The target is the bifunctional (p)ppGpp synthase/hydrolase RelA, from candidate-phyla bacteria.

Target sequence: MGKDLRVIFVKLADRIHNLQTLHYHPEANKREKIALETMKIYVPIAKRLGLYQYQVALENACFKILYPEEFERII

Starting nanobody, numbered sequentially: QVQLVESGGGLVQPGRSLRLSCAASGYTVSDSITAWYRQAPGKQRELVASILISGRTEYADSVKGRFTISRDNGKNTVYLQMNSLKPEDTAVYYCNVGVREYWGQGTQVTVSS

In silico complex, binder last:
């Protein structure tokens, strides 16, 4: 149980880093697929485990990718 | 099976308020970004407001300060409070969950004298 939790933390941290560096990636389709996977799989895991700092970080990074510049440019 | 049912639309005078509701079944609204979109005749569907899993909200500039998105997890329902309505807000409003995956049937909002 404790060992499994540490593996989950490593996976979540790695996903956050990947998303934070993803905007340099030229393929928009790949960026979107990674962001959708993160929203579908990793964000709910972080939420259920009460890892709210990870949840917020993952979700905010995905929002920038999945919701076009309209909100980001204006905000 | 996911179902989204919008309600609360209607015909109102400019300056009045409406509250739209989106009741979900087969999907927990707090497990996804949930959003309201609108589509006026002859125009593309546009994002109006979104509420993230964390509760963070985002709005289109055209509705900031007038519209408020909120969520009641106990009722599995998402709301759009629309104040100070303008004729330009006339559109069919759609509820969306799952990042553009699931859509309701839409509810008509008409703002006219």
């Amino acid at each position: 149980m404790g060992k499994d939790l540490r593996v989950i933390f490593v996976k979540l941290a790695d996903r956050i880093h990947n998303l934070q560096t993803l905007h340099y990636h030229p393929e928009a389709n790949k960026r979107e697929k990674i962001a959708l996977e993160t929203m579908k799989i990793y964000v709910p895991i972080a939420k259920r485990l009460g890892l709210y700092q990870y949840q917020v970080a993952l979700e905010n990074a995905c929002f920038k990718i999945l919701y076009p510049e309209e909100f980001e440019r204006i905000i | 099976q996911v179902q989204l049912v919008e309600s609360g639309g209607g015909l109102v005078q400019p300056g009045r308020s409406l509250r739209l509701s989106c009741a979900a079944s087969g999907y927990t609204v707090s497990d996804s970004i949930t959003a309201w979109y609108r589509q006026a005749p002859g125009k593309q569907r546009e994002l109006v407001a979104s509420i993230l899993i964390s509760g963070r909200t985002e709005y289109a500039d055209s509705v900031k300060g007038r519209f408020t998105i909120s969520r009641d997890n106990g009722k599995n329902t998402v709301y759009l409070q629309m104040n100070s309505l303008k004729p330009e807000d006339t559109a069919v409003y759609y509820c969306n969950v799952g990042v553009r995956e699931y859509w309701g049937q839409g509810t008509q909002v008409t703002v006219s004298s």

All structures and binding effects described here are computed, and none is measured in a laboratory.

What happens on changing the binder's leucine 52 to serine, where the CDR2 leucine rests against target Glu59 and Phe63? Predicted affinity decreases sharply, and no reliable binding arrangement emerges. Serine is probably too small and polar to cover the phenylalanine ring.

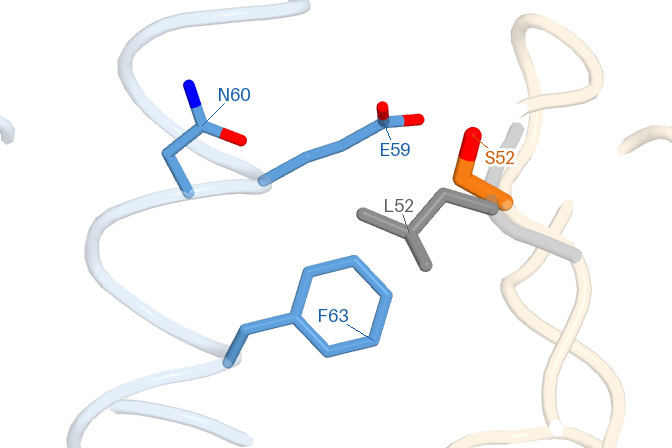
Leucine 52 to serine near target Glu59 and Phe63, with the old side chain gray, the new orange and the target's residues blue. Here and below, any dashes link polar atoms that lie close in one sampled model; a bond that most other predictions lack is treated as absent in the text.

The next round changes glutamate 58 to lysine and glutamate 101 to aspartate. Binder Glu58 lies against target Phe63 and Phe71, while Glu101 in CDR3 has no lasting contact. How does the pair fare? It comes out behind in the prediction, with an uncertain placement that leaves neither edit clearly responsible.

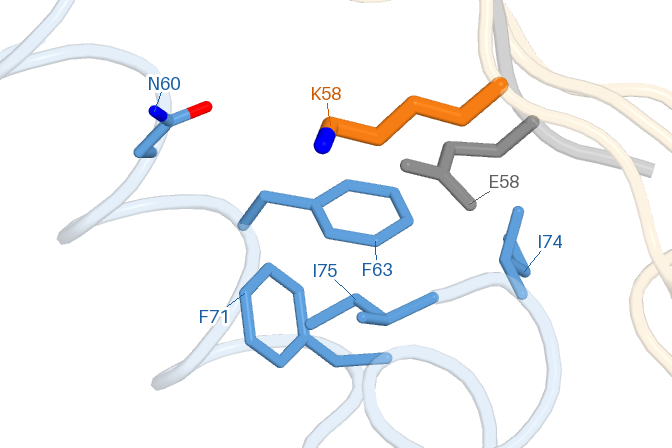
Glutamate 58 to lysine near target Phe63 and Phe71.

Binder Ser54 hydrogen-bonds through its backbone to target Glu59. What follows from serine 54 to threonine? Predicted affinity decreases greatly, and the binder finds no dependable position. The added methyl group may be hard to accommodate in this version of CDR2.

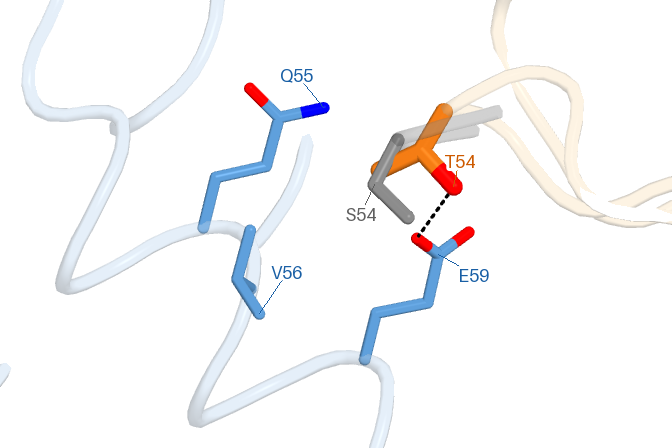
Serine 54 to threonine near target Gln55, Val56 and Glu59.

What about valine 99 to tryptophan with arginine 100 to glutamine, in CDR3? The valine touches target Leu36, Leu66 and Tyr67, and the arginine makes a salt bridge to Glu32 and a hydrogen bond to Leu66's backbone. The variant falls far behind in the prediction, without a settled pose. Crowding by tryptophan, loss of charge, or both could explain it.

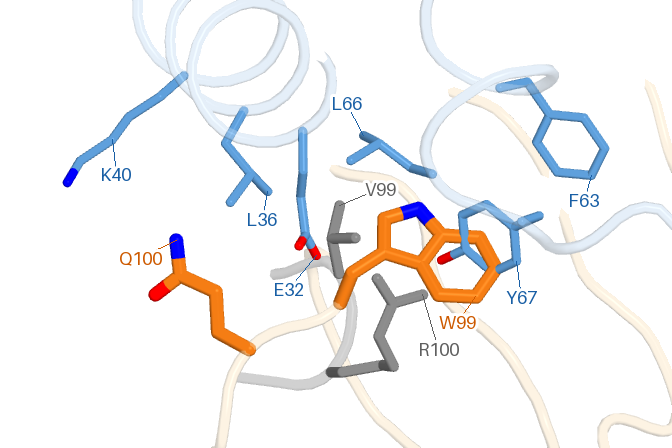
Valine 99 to tryptophan and arginine 100 to glutamine, overlaid on the earlier pose near target Glu32, Leu36 and Tyr67.

Suppose serine 50 to valine accompanies serine 54 to threonine. Binder Ser50 only grazes target Phe63, and Ser54 bonds to Glu59. What results? Predicted affinity increases, making this the baseline. In a shifted pose, Val50 meets target Phe63 and Tyr67, while Thr54 hydrogen-bonds to Lys47 and Glu59. Since threonine alone fared badly, valine's nonpolar contact with the rings probably drives the gain, though the edits may cooperate.

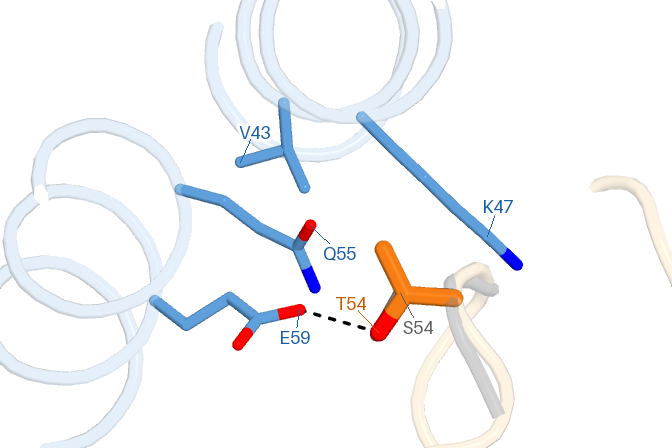
Serine 54 to threonine near target Lys47 and Glu59, with the old binder overlaid on the new pose.

Binder Leu52 now touches target Met39 and Glu59. How does leucine 52 to glutamine compare? It comes out behind in the prediction. Gln52 keeps the Glu59 contact but loses Met39, and neighboring CDR2 contacts also go. A polar amide presumably suits methionine less well than leucine does.

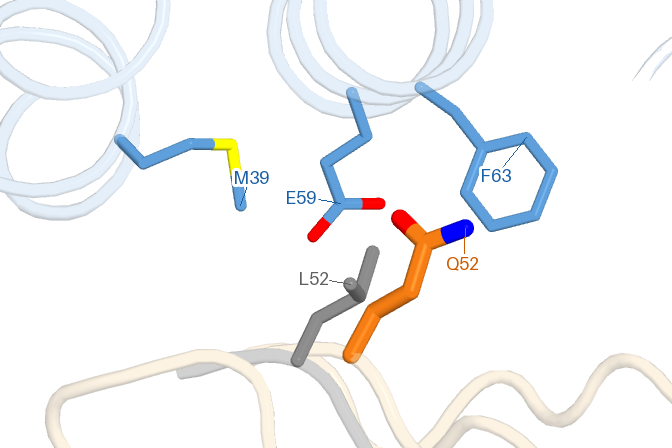
Leucine 52 to glutamine near target Met39 and Glu59.

What does glutamate 58 to lysine do alone, with the binder's glutamate now against target Ile74? Predicted affinity decreases. Lys58 touches target Phe63 instead. The charge reversal may be unfavorable, but this exchange of contacts does not explain the loss.

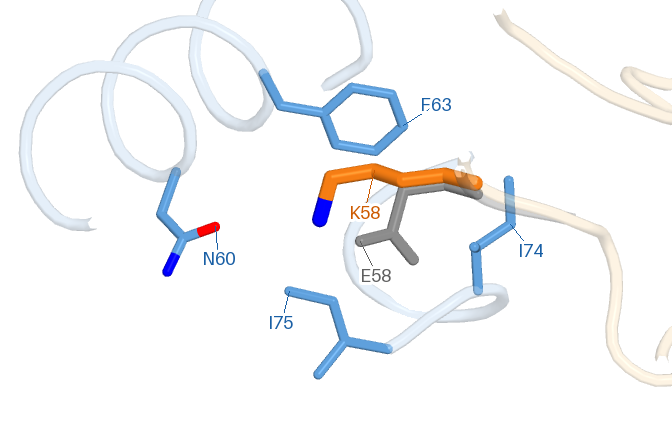
Glutamate 58 to lysine near target Phe63 and Ile74.

Binder Thr54 leans on target Lys47 and hydrogen-bonds to both it and Glu59. What is the effect of threonine 54 to aspartate? Predicted affinity increases, and the baseline now carries Val50 and Asp54. The pose shifts again, and Asp54 bonds through its backbone to Glu59 despite their like charges. Binder Ser30 regains a backbone bond to Lys47, and framework Leu47 reaches target Pro68 and Phe71. The benefit may come from this repositioning.

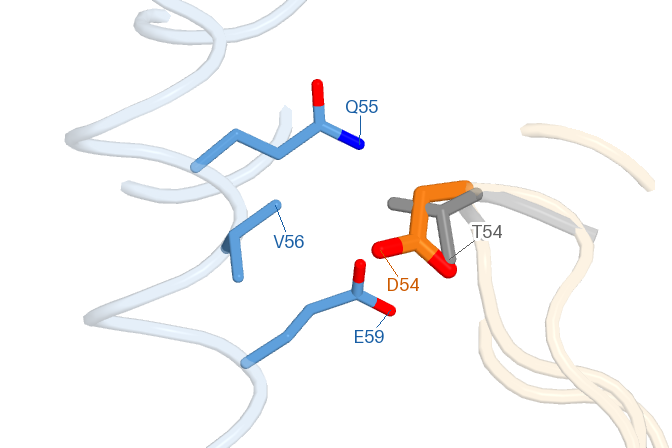
Threonine 54 to aspartate near target Gln55 and Glu59, with the old binder overlaid on the new pose.

With binder Leu52 now against target Phe63 and Ile74, how does leucine 52 to serine fare? It lands far behind in the prediction, with no trustworthy pose. As with the earlier polar replacements, lost hydrophobic contact is the likely cause.

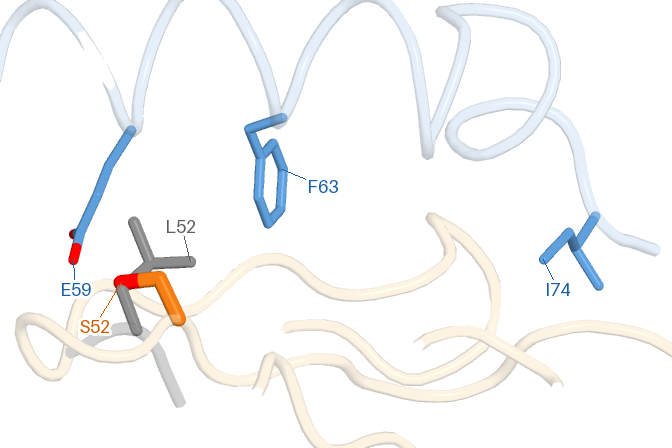
Leucine 52 to serine near target Phe63 and Ile74.

Binder Arg56, in CDR2, hydrogen-bonds to target Asn60 and the backbone of Ile74, and also lies along Ile74. What comes of arginine 56 to valine? Predicted affinity decreases steeply, and the binder's placement becomes uncertain. Valine's short side chain can make neither hydrogen bond, which plausibly explains the drop.

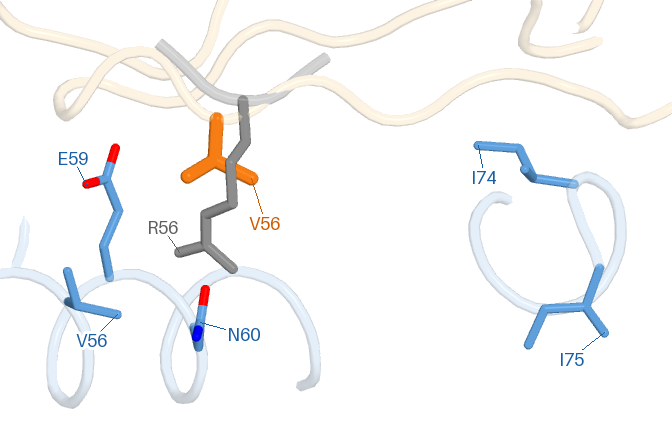
Arginine 56 to valine near target Asn60 and Ile74.

And arginine 56 to glycine, at that same contact with target Asn60 and Ile74? This too comes out far behind in the prediction, without a clear pose. Removing the side chain is no remedy, suggesting that valine's trouble is arginine's absence more than crowding.

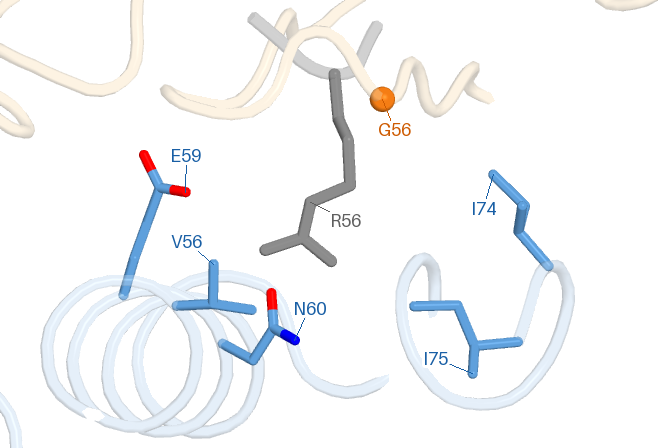
Arginine 56 to glycine near target Asn60 and Ile74.

Another round combines serine 30 to alanine with valine 50 to histidine. Binder Ser30, in CDR1, makes a backbone bond to target Lys47, and Val50 sits against Phe63 and Phe71. What changes? Predicted affinity decreases heavily, and no convincing complex forms. Alanine could keep a backbone bond, so the larger, polar histidine is the likelier cause, though neither edit is tested alone.

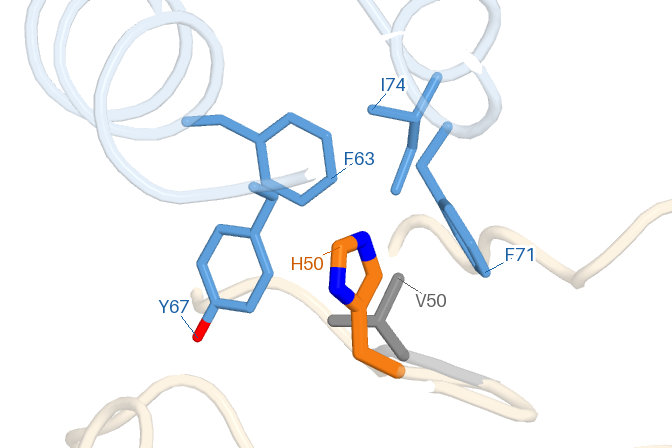
Valine 50 to histidine, overlaid on the earlier pose near target Phe63 and Phe71.

What if serine 30 to aspartate is paired with tyrosine 59 to leucine? The serine has its backbone bond to target Lys47, and the CDR2 tyrosine just brushes Phe71. The pair comes out ahead in the prediction and joins the baseline. Asp30 keeps the bond and adds a salt bridge to Lys47, while Leu59 remains peripheral. Binder Glu58 and Asp61 gain salt bridges to target Arg73, although Asp54 loses its backbone bond. Charge pairing probably helps, but the credit cannot be divided between the edits.

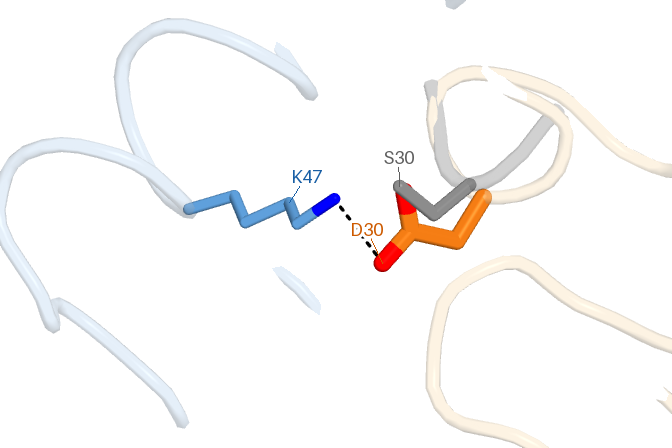
Serine 30 to aspartate beside target Lys47.

Binder Arg100 still holds target Glu32 and the backbone of Leu66. Where does arginine 100 to tyrosine lead? To a large decrease in predicted affinity and an unresolved pose. Tyrosine, like the earlier glutamine, cannot form the salt bridge, so positive charge appears valuable here.

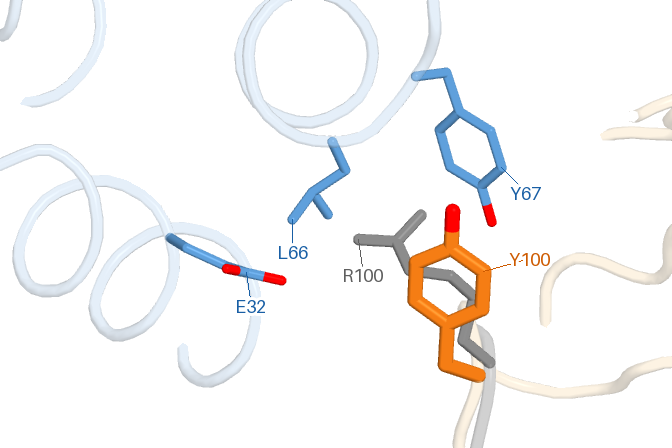
Arginine 100 to tyrosine, overlaid on the earlier pose near target Glu32 and Leu66.

How do leucine 52 to phenylalanine and arginine 56 to histidine fare together? The leucine contacts target Glu59, Phe63 and Ile74, and the arginine bonds to Asn60 and Ile74. The design drops far behind in the prediction, with no reliable placement. Phenylalanine may be too bulky, or histidine too short, but their effects are not separated.

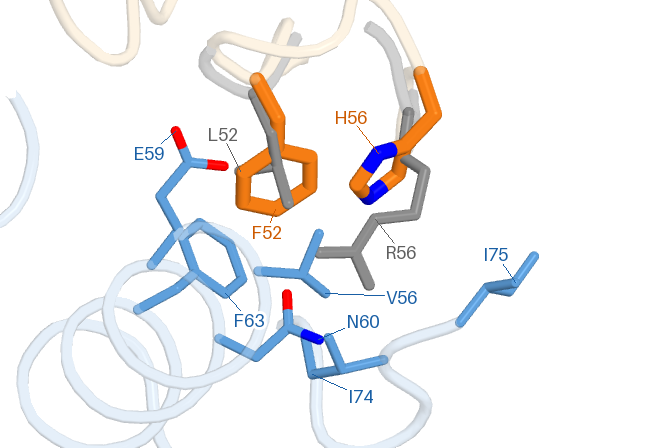
Leucine 52 to phenylalanine and arginine 56 to histidine near target Asn60, Phe63 and Ile74.

What about isoleucine 53 to valine with arginine 56 to lysine? Binder Ile53 touches target Met39, Val43, Lys47 and Glu59, with a backbone bond to Glu59, while Arg56 bonds to Asn60 and Ile74. Predicted affinity decreases. Val53 trades Met39 for Gln55, and Lys56 still touches Ile74 but loses both hydrogen bonds. Binder Asp30 also loses its backbone bond. Either edit may contribute, and charge alone seems unable to reproduce arginine's contacts.

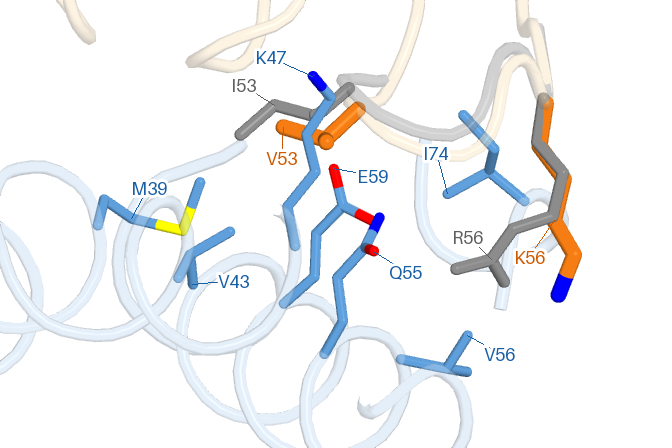
Isoleucine 53 to valine and arginine 56 to lysine near target Met39, Val43 and Ile74.

The best design carries serine 30 to aspartate, serine 50 to valine, serine 54 to aspartate and tyrosine 59 to leucine. It comes out far ahead of the start in the prediction, with moderate confidence in its modelled interface.

Final sequence: QVQLVESGGGLVQPGRSLRLSCAASGYTVDDSITAWYRQAPGKQRELVAVILIDGRTELADSVKGRFTISRDNGKNTVYLQMNSLKPEDTAVYYCNVGVREYWGQGTQVTVSS

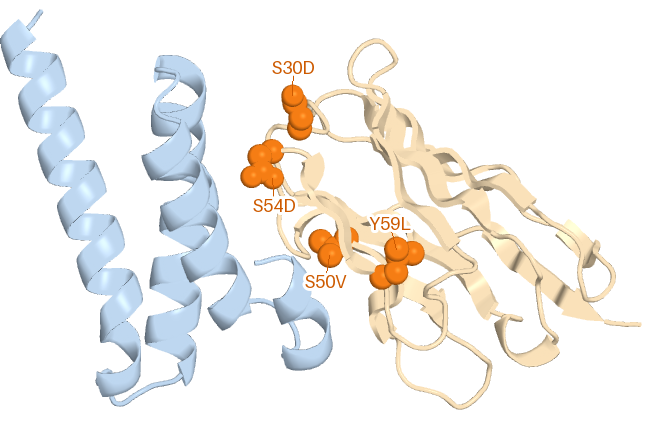
The final complex, with the target pale blue, the binder pale orange and the changed side chains as orange spheres.

The predictions favor modestly sized hydrophobic side chains at the center of this interface. Binder Val50 and Leu52 cover target Phe63, Phe71 and Ile74, Ile53 meets Met39 and Val43, and Val99 meets Leu36, Leu66 and Tyr67. Around them, the favored design places acids at binder 30 and 31 for target Lys47, and at 58 and 61 for Arg73. It keeps arginine at 56 for hydrogen bonds to Asn60 and Ile74, and at 100 for pairing with Glu32. Position 54 depends on context, with aspartate preferred to threonine once Val50 is present.

The predictions argue against polar residues at binder 52, lysine at 58 and replacing either arginine. Large rings at 50, 52 or 99 also look unfavorable, though that evidence comes only from paired edits.